The target is holo-[acyl-carrier-protein] synthase from Eubacteriales.

Target sequence: MIYGIGVDMVDISEFENLVKKLGKCFIEATFTKKEVELSVQHPEPIRFLAERFAVKEAVFKAIAHHTKAKTFDFRIVETLDDEARKPYVSINDSFKLIVEEAGICSIMVSLAKEKDYTIAFVIAQGA

Starting nanobody, numbered sequentially rather than by an antibody scheme: QVQLQESGGGLVQAGGSLRLSCAASGSTISDYIVDWDRQAPGKQRELVATILPFGNTIYADSVKGRFTISRDNAKNTVYLQMNSLKPEDTAVYYCNAQDISPPGGGSEYWGQGTQVTVSS

Computed backbone of the complex, before any changes:
Amino acid sequence: MIYGIGVDMVDISEFENLVKKLGKCFIEATFTKKEVELSVQHPEPIRFLAERFAVKEAVFKAIAHHTKAKTFDFRIVETLDDEARKPYVSINDSFKLIVEEAGICSIMVSLAKEKDYTIAFVIAQGA
Amino acid sequence: QVQLQESGGGLVQAGGSLRLSCAASGSTISDYIVDWDRQAPGKQRELVATILPFGNTIYADSVKGRFTISRDNAKNTVYLQMNSLKPEDTAVYYCNAQDISPPGGGSEYWGQGTQVTVSS
């Protein structure tokens, strides 16, 4: 059963401006170490991080109606790559608590990229 | 398109507390990335704290543990709770809202600022 859908669009150049403005504190508060490590291996690290930022926002949109949380730590939504280099949302211990509270069994993600922006699409599924 | 009005500044003794308010009109403040910045005389403006649309918060190292940014969506207002104030916190504090999503991306809106003075 689909419990929620989230879509988010991020302008890459404006995301870059945000990173320049907020600096290291923003990166460390928003992204996991694994996400940062993957980004530095990517030919476009800022675009890579913008994609993961869009996923975090899309996930929160998809699950907000099924949780009592009023705020979210963006690091609990971690997007990694599988063996086929496809993005997936990792269910770590902190996110597991929120997912279980919401009755969610899985989170599916798809990314679309254009020259100037990225789109994250998320489906949250329950039993 | 969003208008911001800061309030809550004033004179306070070192070790004291103040709460700044950034009241928004014309748009829903929770749709924006909202910063508190400050500028002391003769110094460059610096970031103090940030709150993201879904509530993630970011703090400058100099204020971590002493300042708390928060948002009340019903009042369309962002707050900065400033505790354990020091003379070096003396500055004009500005509220800033920005959007990084198309098509409205790139717009940045500022309040007029509110003076905070911390006396020893």
């Amino acid at each position: 059963m689909i419990y929620g859908i989230g879509v988010d669009m991020v302008d890459i150049s404006e995301f870059e401006n945000l990173v320049k403005k907020l600096g290291k504190c923003f990166i460390e508060a928003t992204f996991t170490k694994k996400e940062v490590e993957l980004s530095v291996q990517h030919p476009e690290p800022i675009r890579f991080l913008a994609e993961r930022f869009a996923v975090k926002e899309a996930v929160f949109k998809a699950i907000a109606h099924h949780t009592k949380a009023k705020t979210f730590d963006f690091r609990i939504v971690e997007t990694l790559d599988d063996e086929a280099r496809k993005p997936y949302v990792s269910i770590n211990d902190s996110f597991k608590l929120i997912v279980e509270e919401a009755g969610i069994c899985s989170i599916m993600v798809s990314l679309a990229k254009e020259k100037d922006y990225t789109i994250a699409f998320v489906i949250a599924q329950g039993a | 398109q969003v208008q911001l009005q800061e309030s809550g500044g004033g004179l306070v003794q070192a070790g004291g507390s103040l709460r700044l308010s950034c009241a928004a009109s014309g748009s829903t403040i929770s749709d924006y990335i909202v910063d508190w910045d400050r500028q002391a005389p003769g110094k460059q403006r610096e970031l103090v704290a940030t709150i993201l649309p879904f509530g993630n918060t970011i703090y400058a190292d100099s204020v971590k543990g002493r300042f708390t940014i928060s948002r009340d969506n019903a009042k369309n207002t962002v707050y900065l709770q400033m505790n354990s104030l020091k003379p070096e916190d003396t500055a004009v504090y500005y509220c800033n809202a920005q959007d990084i999503s198309p098509p409205g991306g790139g717009s940045e809106y500022w309040g007029q600022g509110t003076q905070v003075t911390v006396s020893s």

All structures and binding outcomes here are computed predictions, not measurements.

The first trial makes the substitution N56Q in the binder's CDR2, where Asn56 hydrogen-bonds to the backbone of target Ala29 and rests against target Phe74. Checked in silico, it looks like an upgrade, and the variant becomes the working design. Gln56 keeps both contacts, adds a hydrogen bond to the Phe74 backbone and reaches target Asp73. Nearby, binder Phe54 picks up target Glu57, and binder Ile58 picks up Ala29. The extra methylene probably lets the amide bridge two stretches of target backbone.

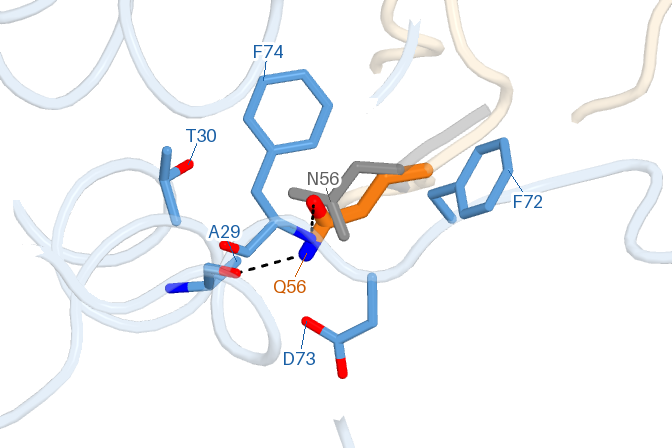
N56Q, with the old side chain gray, the new one orange, and target Ala29, Asp73 and Phe74 among the residues in blue. Dashes in these pictures mark polar contacts in a single prediction; the text follows the consensus of the predictions, so the two can differ.

P102A replaces a CDR3 proline lying against target Met9, Val10, Asp11 and Tyr117. With this substitution, the target is predicted to find the binder a tighter partner, so it is kept. Ala102 only grazes Asp11, but binder Pro103 now meets Met9, binder Ile100 gains contact with Val10, and binder Asp37 forms a salt bridge with target Lys21. Removing the rigid ring may let neighboring residues settle better.

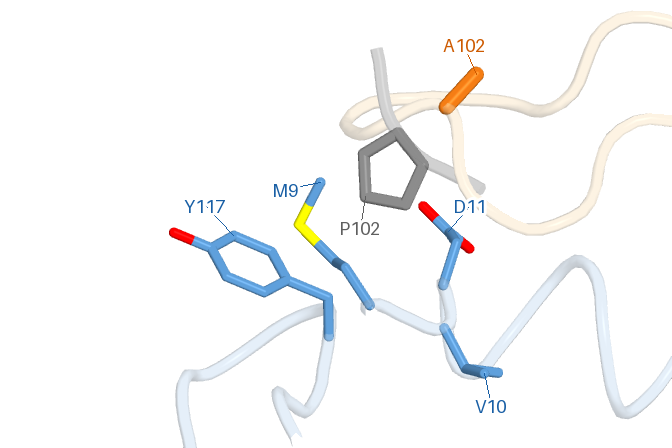
P102A beside target Met9, Val10, Asp11 and Tyr117.

L52M changes a CDR2 leucine that leans on target Phe74. The prediction is that it weakens binding, and Leu52 stays. Met52 touches target Phe26 and Phe53 as well as Phe74, so lost contact is not the explanation. A flexible methionine may cost more to hold still among these rings than a branched leucine.

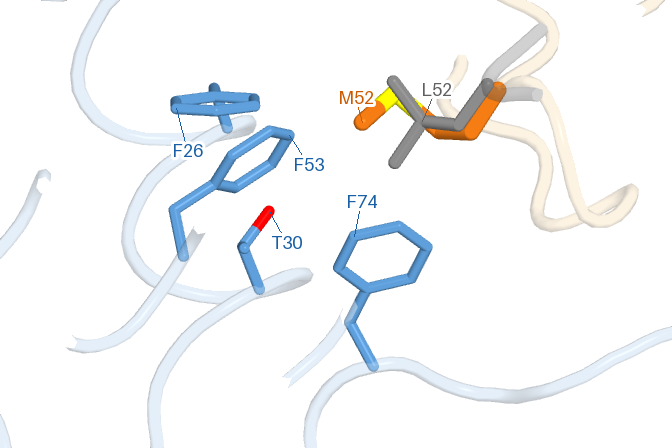
L52M among target Phe26, Phe53 and Phe74.

G55R puts arginine in place of a CDR2 glycine that just brushes target Thr71. Predicted binding drops, and the substitution is discarded. Arg55 lies against Thr71, while binder Asp37 loses its bridge to target Lys21 and binder Phe54 loses target Glu57. A long, positive side chain may be poorly suited to a spot near target Lys70.

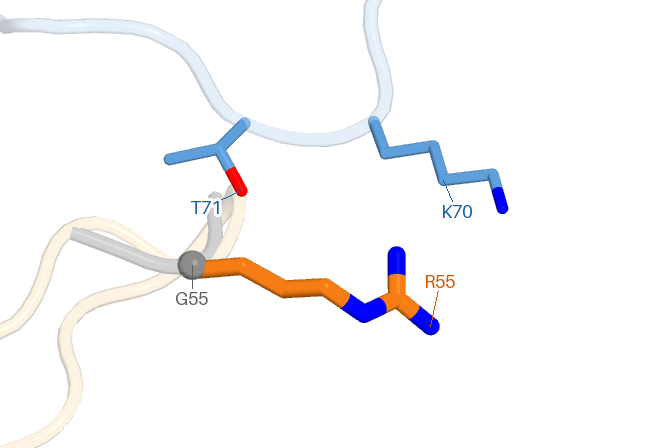
G55R near target Lys70 and Thr71.

F54H alters the CDR2 ring that contacts target Glu57, Phe60, Phe72 and Phe74, at a residue whose backbone hydrogen-bonds to that of Phe72. Given this change, the model expects greatly diminished binding, so Phe54 remains. His54 hydrogen-bonds to Glu57 and still meets Phe60 and Phe74, but lets go of Phe72 entirely. The binder also loses the Asp37 salt bridge, an Ile100 contact with target Val10 and a Gly104 backbone hydrogen bond to target Asp11. A smaller, polar ring seems a poor match for this aromatic patch.

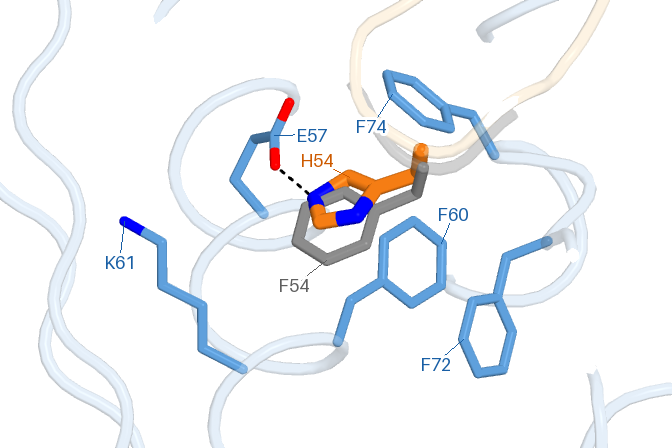
F54H with target Glu57, Phe60, Phe72 and Phe74.

S101M replaces a CDR3 serine that hydrogen-bonds to the backbone of target Met9. In the computed comparison, a large advantage goes to the working design, which keeps Ser101. Met101 cannot be placed reliably, so its contacts are unknown. Losing the hydroxyl and adding bulk beside the target backbone are both plausible costs.

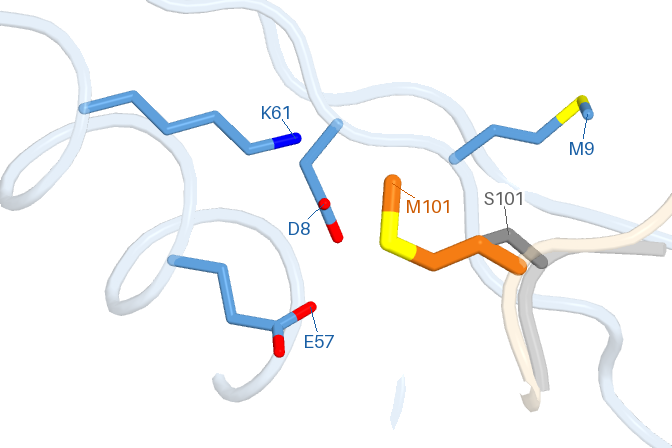
S101M near target Asp8, Met9, Glu57 and Lys61.

G55N returns to the binder glycine at the edge of target Thr71. In silico it looks like an upgrade, and it joins the working design. Asn55 rests on Thr71, although binder Asp37 parts from target Lys21 and binder Ile58 from target Cys25. Arginine also reached Thr71, so that contact alone cannot explain the gain. A compact, neutral amide may fit better, and asparagine tolerates backbone angles often taken by glycine.

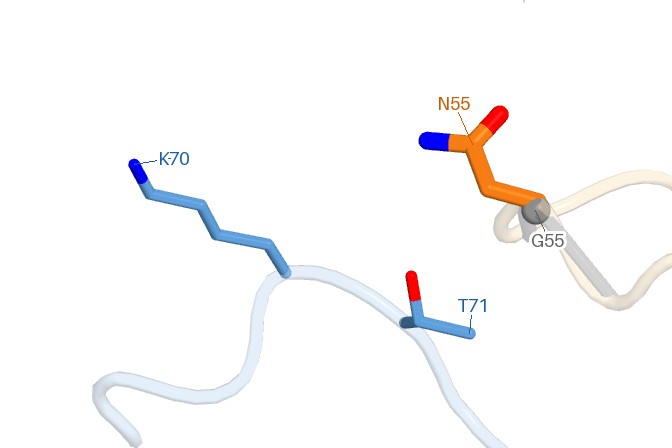
G55N near target Lys70 and Thr71.

F54V shrinks the binder side chain that now touches target Glu57, Phe60, Lys61, Phe72 and Phe74. If it is built in, the target is expected to find a much looser partner, and Phe54 is retained. Val54 preserves the backbone hydrogen bond and the aromatic neighbors but no longer reaches Glu57 or Lys61. Binder Leu52 and Gln56 lose packing against Phe74, and Gln56 against target Asp73, though binder Thr50 gains target Leu22. Together with histidine, valine suggests that this site needs both size and hydrophobicity.

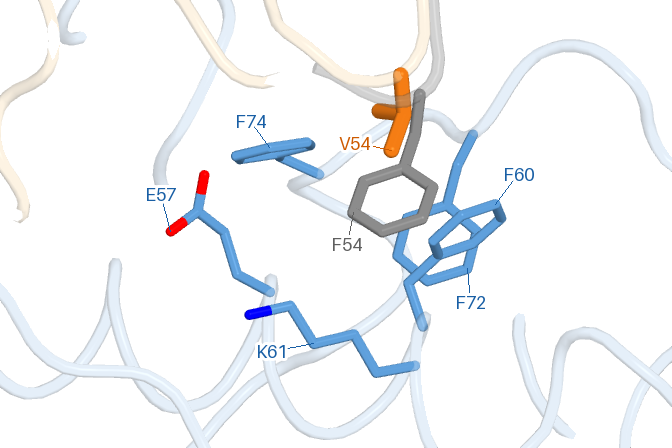
F54V with target Glu57, Phe60, Lys61, Phe72 and Phe74.

D99N removes the charge from a CDR3 residue with no lasting target contact. The computed verdict is that binding is essentially unchanged, and Asp99 stays. Asn99 finds no stable partner on the target either, which probably explains the result. The bridge from binder Asp37 to target Lys21 returns without evident benefit.

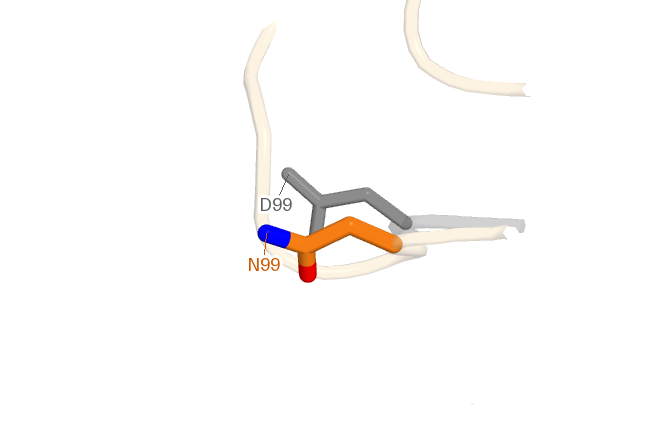
D99N, with no target residue close enough to be drawn.

I33V trims a CDR1 isoleucine that sits against target Leu18. Modelled binding stays about level, and the working design keeps Ile33. Val33 still reaches Leu18, so the missing carbon appears to matter little.

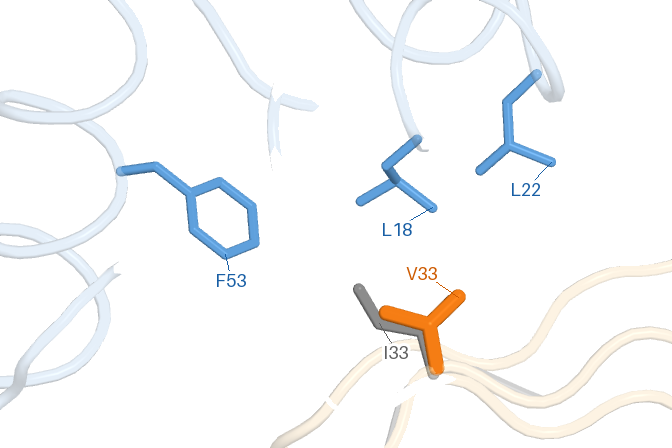
I33V beside target Leu18, Leu22 and Phe53.

Q56P replaces the binder glutamine that hydrogen-bonds to the target backbone at Ala29 and Phe74 and lies along Asp73 and Phe74. Given proline, the model expects sharply diminished binding, so Gln56 stays. Pro56 touches Phe74 but makes neither hydrogen bond. Binder Leu52 loses Phe74 and binder Ile100 loses target Leu18, while binder Thr50 gains target Leu22. The missing amide is the likely cause, perhaps compounded by proline's constraint on the loop.

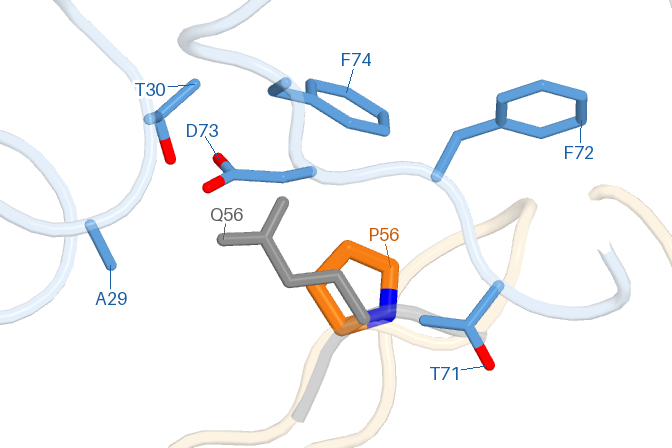
Q56P with target Ala29, Asp73 and Phe74.

Q56I exchanges that same bridging glutamine for a branched hydrocarbon. Between variant and working design, the predicted advantage lies heavily with the working design, which is retained. Ile56 holds only the packing against target Phe74. Binder Phe54 loses its backbone hydrogen bond to target Phe72, though binder Thr50 again meets target Leu22. Hydrophobic contact apparently cannot replace an amide of suitable reach.

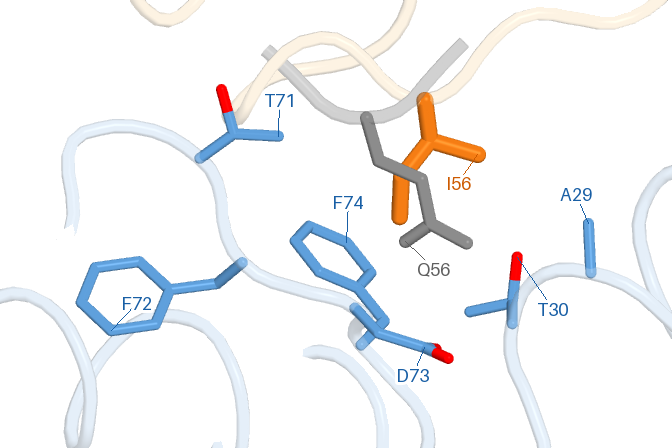
Q56I with target Ala29, Phe72, Asp73 and Phe74.

N55M changes the binder asparagine resting on target Thr71. Checked computationally, it looks like a major downgrade, and Asn55 is kept. Met55 also rests on Thr71, while binder Ile100 loses target Leu18, so the local contacts explain little. The results for methionine, arginine and asparagine together suggest that long side chains sit poorly here.

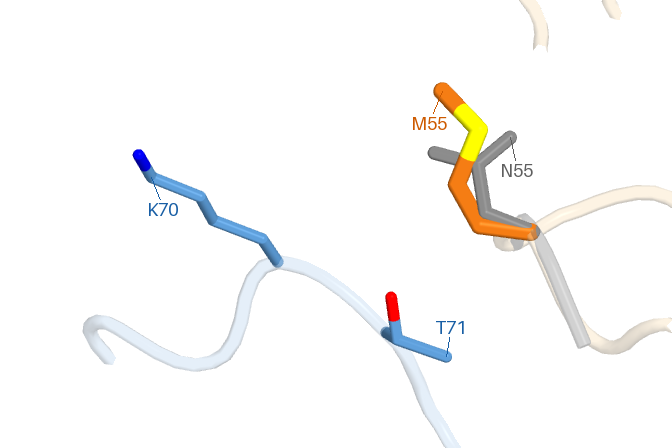
N55M near target Lys70 and Thr71.

I58A shortens a CDR2 side chain that covers target Phe26 and Ala29. With alanine in place, the target is predicted to find a far looser partner, so Ile58 remains. Ala58 touches only target Cys25. A lone methyl group is probably too small to cover this hydrophobic helix surface.

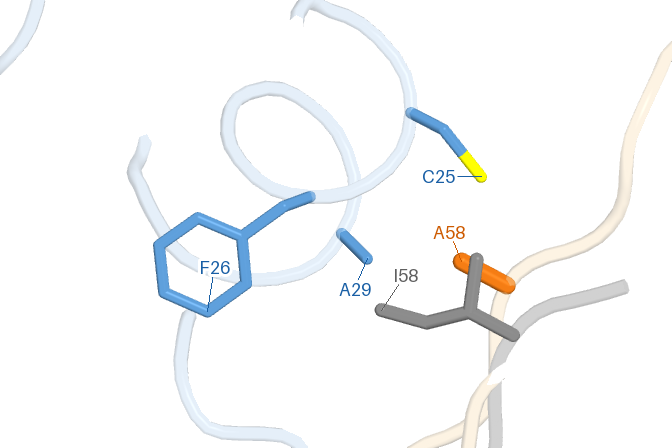
I58A beside target Cys25, Phe26 and Ala29.

P53G removes a CDR2 proline in only glancing contact with target Glu57 and Phe74. The prediction is that it greatly weakens binding, and Pro53 stays. Gly53 still skims Phe74, and binder Gln56 loses target Asp73. Such small changes hardly account for the result. Proline may instead hold the loop in a shape that presents its neighbors to the target.

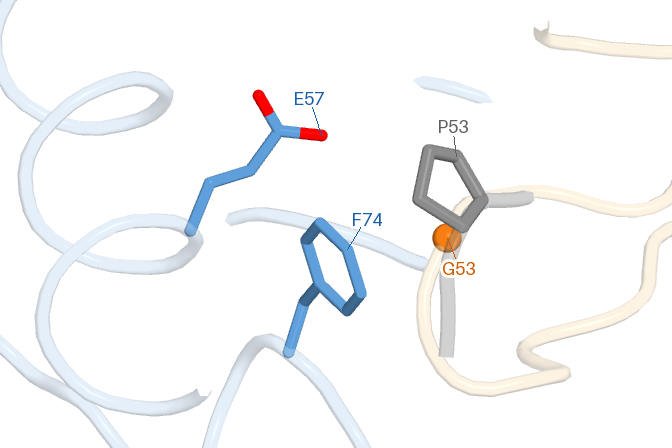
P53G near target Glu57 and Phe74.

The best design overall carries N56Q, P102A and G55N. It is predicted to bind far better than the starting nanobody, with moderate confidence in the modelled interface.

Final sequence: QVQLQESGGGLVQAGGSLRLSCAASGSTISDYIVDWDRQAPGKQRELVATILPFNQTIYADSVKGRFTISRDNAKNTVYLQMNSLKPEDTAVYYCNAQDISAPGGGSEYWGQGTQVTVSS

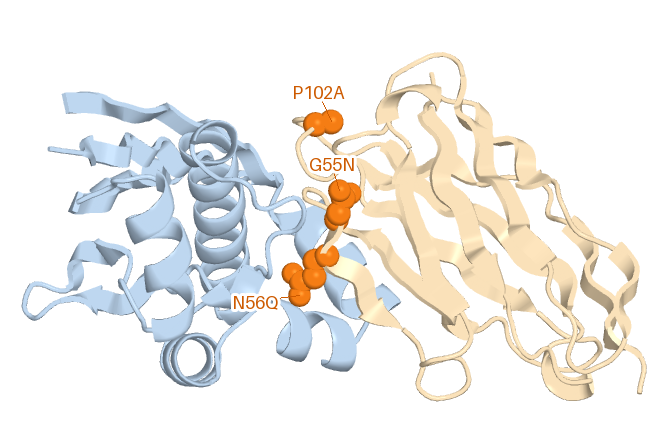
The whole final complex, with the target pale blue, the binder pale orange and the side chains from G55N, N56Q and P102A as orange spheres.

Against this target, the predictions favor a CDR2 fitted closely to the aromatic surface formed by target Phe26, Phe60, Phe72 and Phe74. On the binder, that means a branched leucine at 52, a rigid proline at 53, a large nonpolar ring at 54 and a compact amide at 55. Position 56 does best with an amide long enough to reach the target backbone at both Ala29 and Phe74, and position 58 with hydrophobic bulk.

In CDR3, the predictions favor a small hydrogen-bonding serine at 101 and alanine over proline at 102. The model also has binder Ile100 packing against target Val10, Glu14, Leu18 and Phe53, and binder Asp35, Asn96, Gln98 and Glu108 offering acidic or polar partners to target Lys21, though no trial varies these residues. Binder positions 33 and 99 tolerate the conservative changes tried.

The predictions argue against methionine at binder position 52 or 101, glycine at 53, a smaller or polar residue at 54, long side chains at 55, removing the amide at 56 and cutting 58 back to alanine.